# Reading an interface on a winged helix-turn-helix regulator

The target is a winged helix-turn-helix transcriptional regulator from unclassified *Allokutzneria*, and the binder is a 76-residue minibinder.

Target sequence: MAGDFWSGVTDAAHKLRGEWVPAVLAALADGRPHRFTELATTMRDNEKRRGGRVLHDAVLVRTLERMEINGLVARVERPGAFSRVVTYQLTDEGKSLIAALGPIGDWARRA

Starting binder sequence, the first parent sequence: MTRIERLIQDALDHKGPKTPREVEILFDILEENEEDADPADKPAISRGYAFLEEVAAGNPELREAYDRLVARRRAA

Co-folded model of the target and the binder:
């Protein structure tokens, strides 16, 4: 039914809501785990090419928490020599969302 | 400004960590920076932990999270 379709679209839009959510998805799209500092550096480097929004670490912290809640990002802990090693990576749902965005990106570029 | 000093200032500018998860993520960042710290960076890292402890002292829910993180670190 049309309502089920638009409910799904609304849910997807909700999960993508947030100034930095697409940027986090882009930075994690390689499928590798990233430490916070590596993720932040990648995002800042990417922003230099796009005219330079400023990424504050506090905003990234809240964005990661939100994306974890929405099932897009997983925080993974592993033992390390000094302390626990904590990384962030896409969940299977996050990967599926990126794949689903391909046709939307294609559509946006046609204009 | 050092990376840790910026982290603390950003948290203050955004009204501090508000949830246990935010405390946990900030604690993880401090541990990440401590792993590769030059001796010159250690005072800033210590101030970072002190900042989290002070924020946690004012909020029972954050205090519980902070105490669990400290206990986890000592056990590892």
């Amino acid at each position: 039914m049309a309502g089920d379709f638009w409910s799904g679209v609304t849910d997807a839009a909700h999960k993508l809501r947030g100034e930095w959510v697409p940027a986090v998805l882009a930075a994690l799209a390689d499928g590798r785990p990233h430490r916070f500092t590596e993720l932040a550096t990648t995002m800042r480097d990417n922003e230099k090419r796009r005219g330079g929004r400023v990424l504050h670490d506090a905003v990234l912290v809240r964005t990661l928490e939100r994306m974890e809640i929405n099932g897009l990002v997983a925080r993974v802990e592993r033992p390390g020599a000094f302390s626990r090693v904590v990384t962030y990576q896409l969940t299977d749902e996050g990967k599926s969302l990126i794949a689903a965005l391909g046709p939307i990106g294609d559509w946006a570029r046609r204009a | 400004m050092t990376r840790i000093e910026r982290l603390i200032q950003d948290a203050l500018d955004h009204k501090g960590p508000k949830t246990p998860r935010e405390v946990e993520i900030l604690f993880d960042i401090l541990e990440e920076n401590e792993e590769d710290a030059d001796p010159a960076d250690k005072p800033a890292i210590s101030r970072g932990y002190a900042f989290l402890e002070e924020v946690a002292a004012g909020n029972p829910e954050l205090r519980e999270a902070y105490d669990r993180l400290v206990a986890r670190r000592r056990a590892a």

Every structure and every binding effect described here is the output of a prediction model, not a laboratory measurement.

## Helix 2 beside V61, R62 and E65

The first variant is A11Y/I25S/E35A, with one swap on helix 1 and two on helix 2. It is predicted to destabilize the complex, and the parent sequence stays. In the parent, I25 packs on the target's F36 and V61, E35 forms a salt bridge with R35 and packs on F82, and A11 only grazes A58. The variant has no clearly predicted pose, so its new contacts are unknown. Losing greasy surface at 25 and charge at 35 may both matter, but the trial cannot separate them.

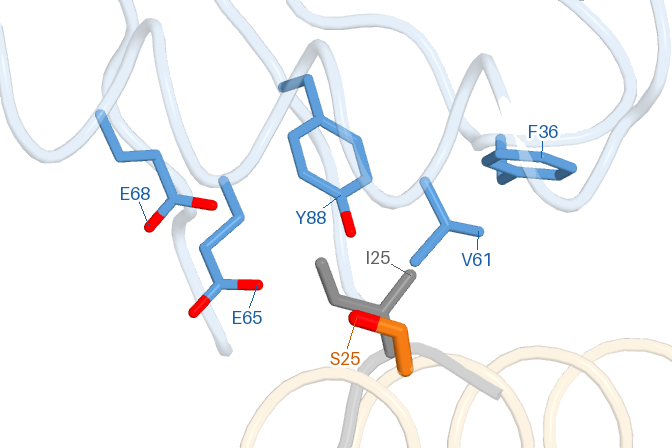
Close-up of I25S, with the old side chain gray, the new one orange and target residues including F36, V61 and E65 blue. Throughout, dashed lines are the polar contacts of just the one model drawn; the text goes by what most predictions agree on, which may be fewer bonds.

Next comes R21Q/E22M/E31W, all on helix 2. Predicted binding is much weaker, so nothing is carried forward. R21 bridges to the target's E68 and packs on E65, while E22 bridges to R62. Both swaps replace a charged side chain with a neutral one, which probably costs those attractions. E31 lies at the edge, near F82, and what tryptophan does there is unresolved.

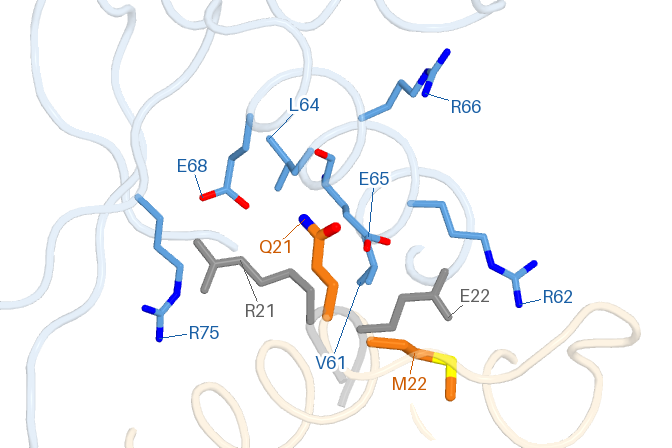
Close-up of R21Q and E22M, with the variant laid onto the earlier design's pose, near target residues R62, E65 and E68.

The variant T19S/R21Q/E22S combines a loop swap with two on helix 2. Predicted binding is reduced, and the parent sequence is kept. T19 hydrogen-bonds to the target's E65, and serine keeps a hydroxyl that could in principle do the same. The other two swaps remove the charges that face E68 and R62, a likelier source of the loss, though the three are not tested apart.

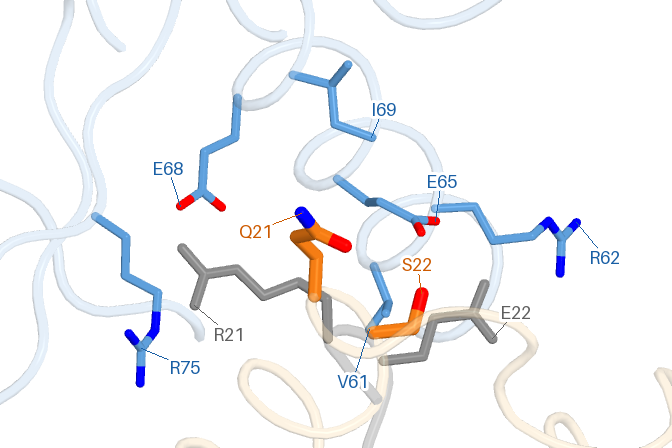
Close-up of R21Q and E22S beside target residues V61, R62, E65 and E68.

## Helix 2 beside F36 and T37

In E31Q/E32S/N33Y, three neighbors on helix 2 change together. The variant is predicted to destabilize the complex and is set aside. E32 is the busy one: it packs on the target's R35 and T37, and its side chain hydrogen-bonds to T37 and to that residue's backbone. Serine is shorter and uncharged, so it probably cannot cover the same ground. E31 and N33 make only marginal contact in the parent, and their share of the loss is unknown.

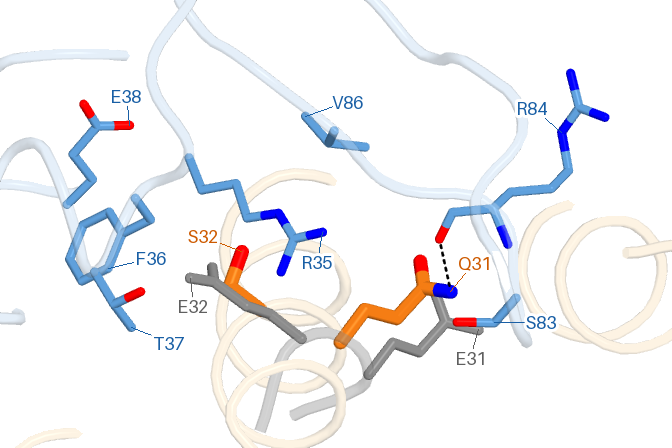
Close-up of E31Q and E32S near target residues R35, F36 and T37.

The variant I29L makes a single swap on helix 2. Predicted binding is weaker, and isoleucine stays. I29 packs on the target's F36. Leucine is equally greasy and the same size, so the difference lies in where the side chain branches. The likely inference is that shape matters here as well as hydrophobicity.

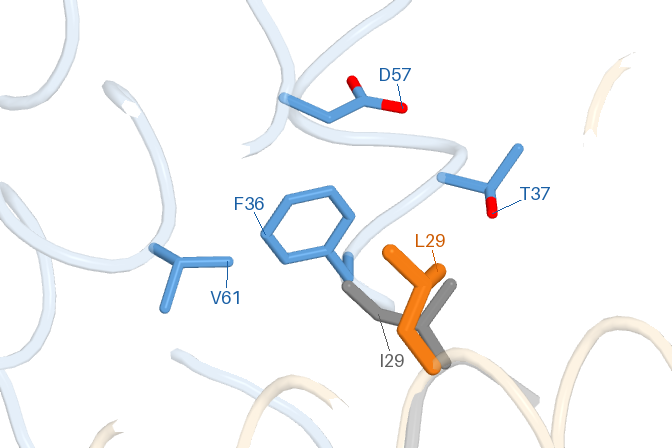
Close-up of I29L near target residues F36, T37 and V61.

## Helix 1, helix 2 and helix 4

The variant L7N/D10M/E34Q has two swaps on helix 1 and one on helix 2. It is predicted to destabilize the complex strongly, so the parent sequence is unchanged. L7 packs on the target's D57. D10 packs on H56, and its side chain hydrogen-bonds to the backbone of D57. The swaps put a polar group where a greasy one was and a greasy group where a charged one was, which plausibly upsets both contacts. E34, near F82, also loses its charge, so blame cannot be assigned.

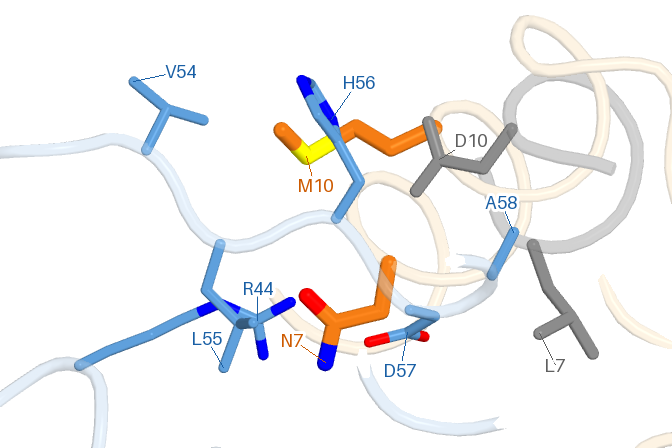
Close-up of L7N and D10M near target residues H56, D57 and A58.

In A11M/I25L/E34Y, all three incoming side chains are hydrophobic or aromatic. Predicted binding is much reduced, and none of the swaps is kept. I25 packs on the target's F36 and V61, while A11 and E34 sit at the margins, near A58 and F82. Leucine preserves the greasy character at 25, so loss of hydrophobicity there is not the explanation. With no well-defined pose, the contacts do not show what is.

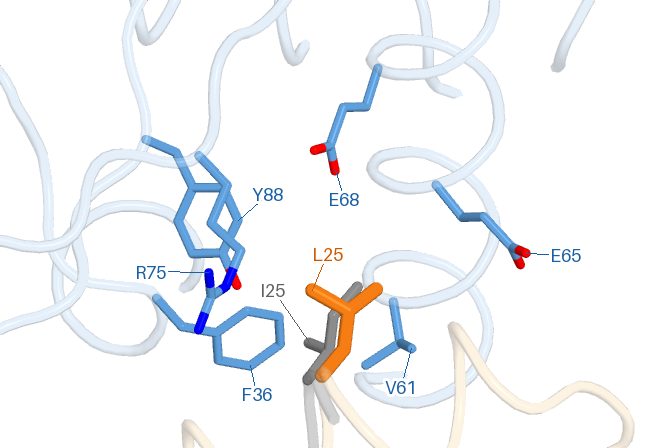
Close-up of I25L near target residues F36, V61 and E65.

The variant R3K/E22K/R72L touches helix 1, helix 2 and helix 4. Predicted binding is reduced, and the parent sequence carries on. R3K keeps its positive charge near the target's T37. E22K reverses the charge facing R62, probably turning attraction into repulsion. R72L gives up a salt bridge with E77. Either of the last two could account for the result.

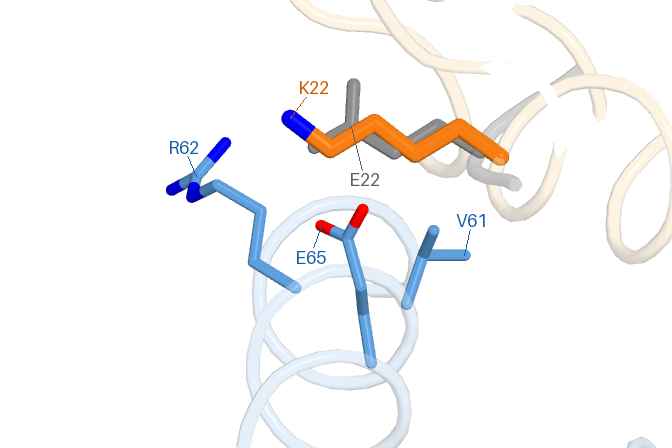
Close-up of E22K near target residues V61, R62 and E65.

## The loop after helix 1, and helix 2 by the strands

The variant A11Y/K18D/I25S spans helix 1, the loop and helix 2. It is predicted to stabilize the complex, and all three swaps join the parent sequence. Y11 now packs on the target's A58, D18 forms a salt bridge with R62, and S25 still packs on V61 but gives up F36. An acid near R62 is an obvious attraction and may drive the gain. A11Y and I25S also appear in the losing first variant, there with E35A, so neither is a reliable improvement by itself.

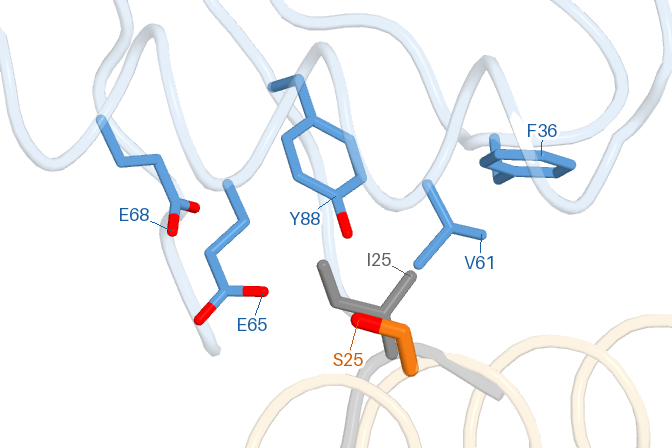
Close-up of I25S near target residues F36, V61 and E65.

D28N, on helix 2, is tested alone. Predicted binding is improved, and N28 is carried forward. This is surprising at first, because D28 has salt bridges with the target's R75 and R84, and asparagine keeps only the packing on V86. E24 also loses its contacts with R75 in this model. Meanwhile E32 gains a salt bridge with R35 and a hydrogen bond to the backbone of F36, which may compensate. The contacts suggest a trade, not a full explanation.

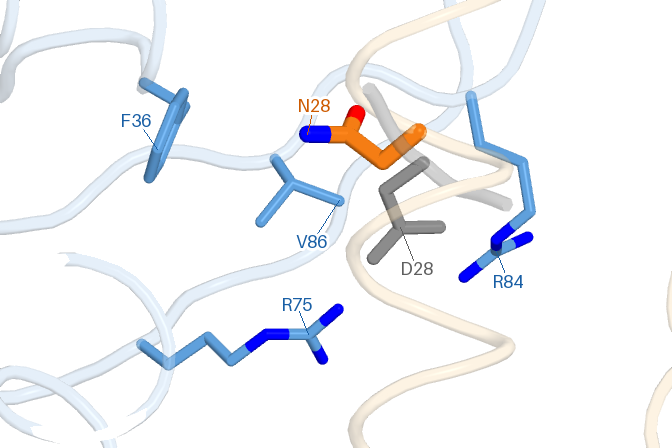
Close-up of D28N near target residues F36, R75, R84 and V86.

## Around R62, E65 and E68

The variant Q9E/H14E/D38S changes two helix 1 residues and one loop residue. Predicted binding is much stronger, and all three swaps enter the parent sequence. Positions 9 and 38 have no steady target contact before or after. At 14, the backbone hydrogen bond to the target's R62 persists, and the new glutamate adds a salt bridge to the same residue. Opposite charges make H14E the likeliest contributor, but the trial does not isolate it.

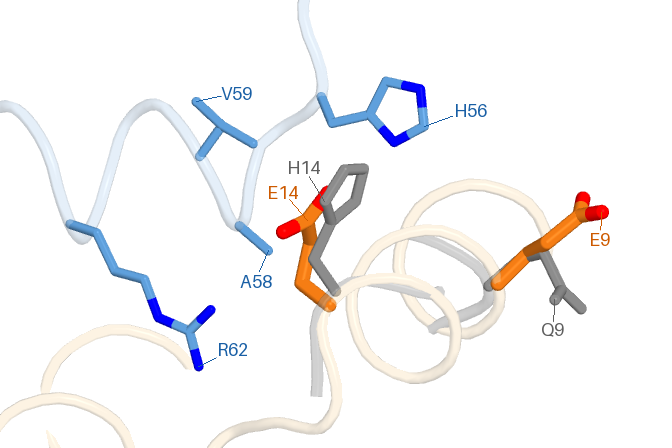
Close-up of Q9E and H14E near target residues H56, A58, V59 and R62.

R21E is a lone charge reversal on helix 2. It is predicted to destabilize the complex strongly, and arginine stays. R21 packs on the target's E65 and bridges to E68. Glutamate probably meets those two acids with repulsion. R75, also nearby, might have welcomed a negative charge, but evidently that does not rescue the variant.

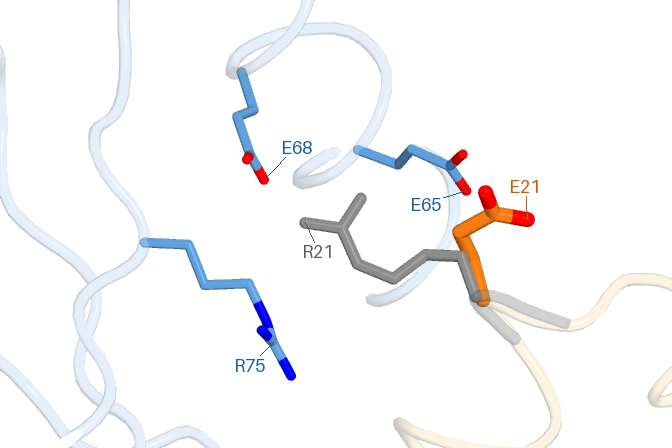
Close-up of R21E, with the variant laid onto the earlier design's pose, near target residues E65, E68 and R75.

## F82 and the strand arginines

E34D shortens one acidic side chain on helix 2. Predicted binding is weaker, and glutamate is retained. E34 packs on the target's F82, whereas aspartate has no steady contact. Since the charge is unchanged, reach is the likely issue. R73, on helix 4, also loses its packing on F82.

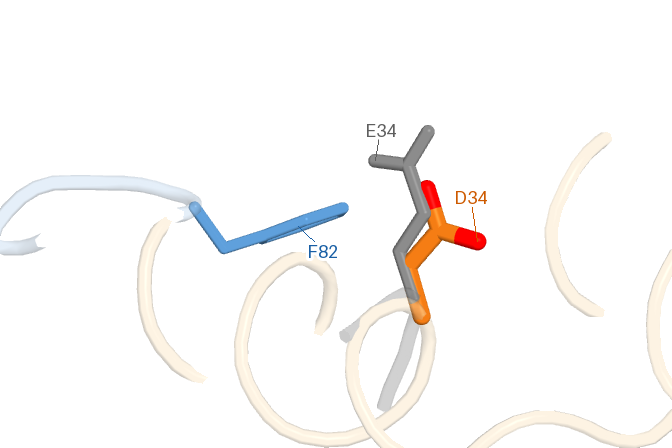
Close-up of E34D near target residue F82.

In D18N/E22D/N28E, the loop and helix 2 change together. Predicted binding is much weaker, and the parent sequence remains. E28 gains a salt bridge with the target's R75 and a hydrogen bond to Y88. Yet D18 and E22 both lose their salt bridges with R62, one by losing its charge and the other by becoming shorter. Those losses plausibly outweigh the gains.

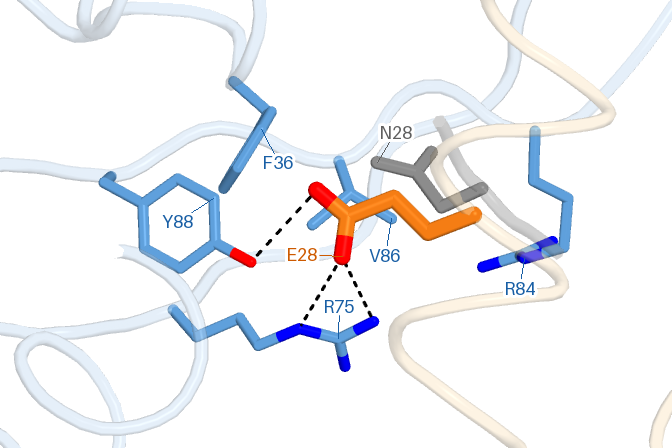
Close-up of N28E near target residues R75, R84, V86 and Y88.

The variant E24F/N28L/E35Y puts three hydrophobic or aromatic side chains on helix 2. It is predicted to destabilize the complex strongly and goes no further. E24 bridges to the target's R75, and E35 bridges to R35. The replacements carry no charge to offer those arginines, a probable cost, though the model gives no clear pose to confirm it.

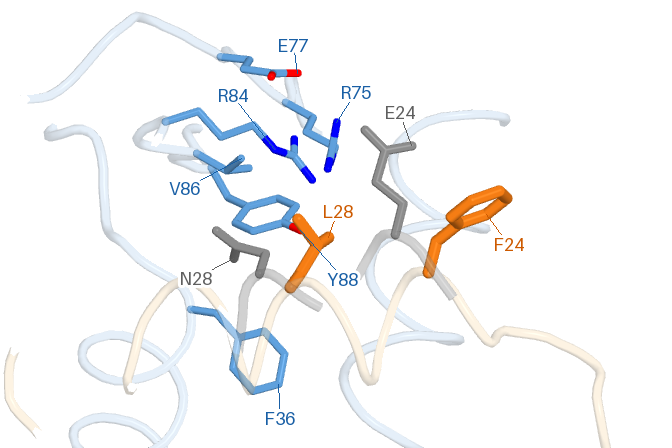
Close-up of E24F and N28L, with the variant laid onto the earlier design's pose, near target residues R75, E77, R84 and V86.

## R35, and helix 3

E35S is another single swap on helix 2. Predicted binding is essentially unchanged, so the parent sequence keeps its glutamate. Serine loses the salt bridge with the target's R35 but still packs on F82. Other contacts shift too: E14 loses its bridge to R62 but gains a hydrogen bond to H56. The retained packing may help explain the tolerance.

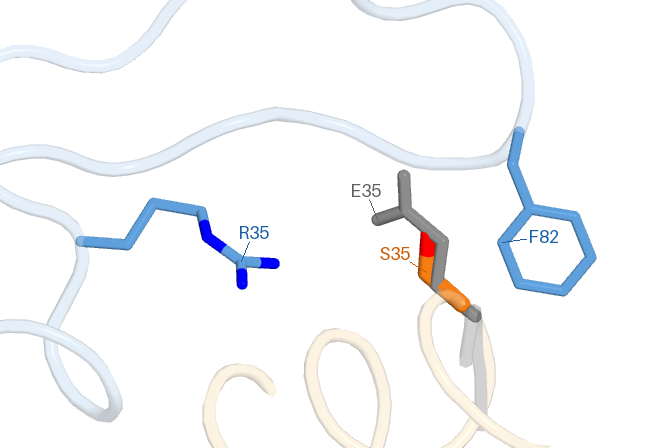
Close-up of E35S near target residues R35 and F82.

I45L lies on helix 3, which makes no steady target contact at this position. Predicted binding is unchanged, and the swap is not adopted. R73 loses its packing on the target's F82 here, so that contact alone seems to count for little.

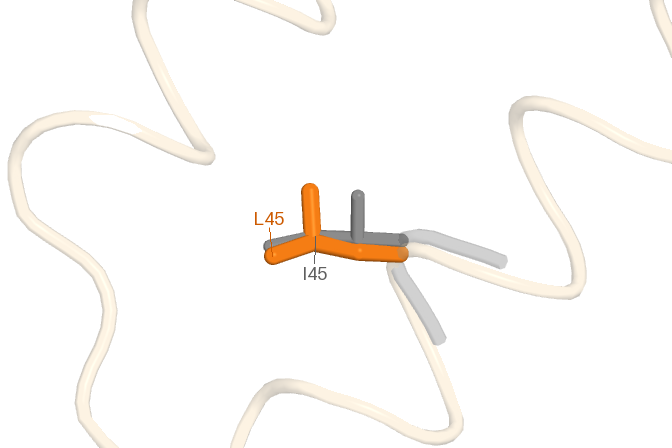
Close-up of I45L, where no target residue is close enough to be drawn.

## The final design

The best design overall is the parent sequence that emerged from Q9E/H14E/D38S. It also carries A11Y, K18D, I25S and D28N, and its predicted binding is much stronger than that of the starting design.

Final binder sequence: MTRIERLIEDYLDEKGPDTPREVESLFNILEENEEDASPADKPAISRGYAFLEEVAAGNPELREAYDRLVARRRAA

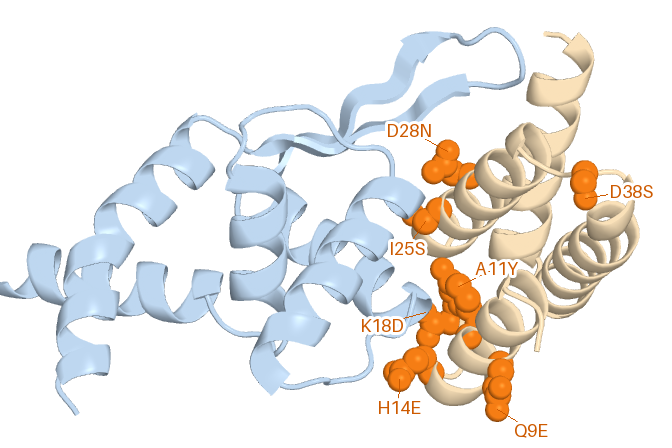
The whole final complex, with the target pale blue, the binder pale orange and the side chains that differ from the start shown as orange spheres.

## What this target wants from a binder

The predictions favor a binder that matches charge to charge along helices 1 and 2. Around the target's R62, they favor acids at 14, 18 and 22. Every swap tried at 22 loses, but always in company, so that lesson is probable, not proven. Facing E65 and E68, position 21 wants a positive charge; reversing it alone is very costly.

Shape matters at two other places. Position 29 favors isoleucine against F36, and position 34 favors the longer glutamate against F82. Both rest on single swaps. Position 32 probably needs a side chain that can both reach and hydrogen-bond near T37, and 24 probably needs an acid for R75.

Some positions are more forgiving. Position 35 accepts serine, and 28 does better with asparagine than aspartate, so not every salt bridge earns its place. Avoid neutral or reversed charges at 21, and be wary of hydrophobic swaps among the helix 2 acids, since every group containing one is predicted to lose.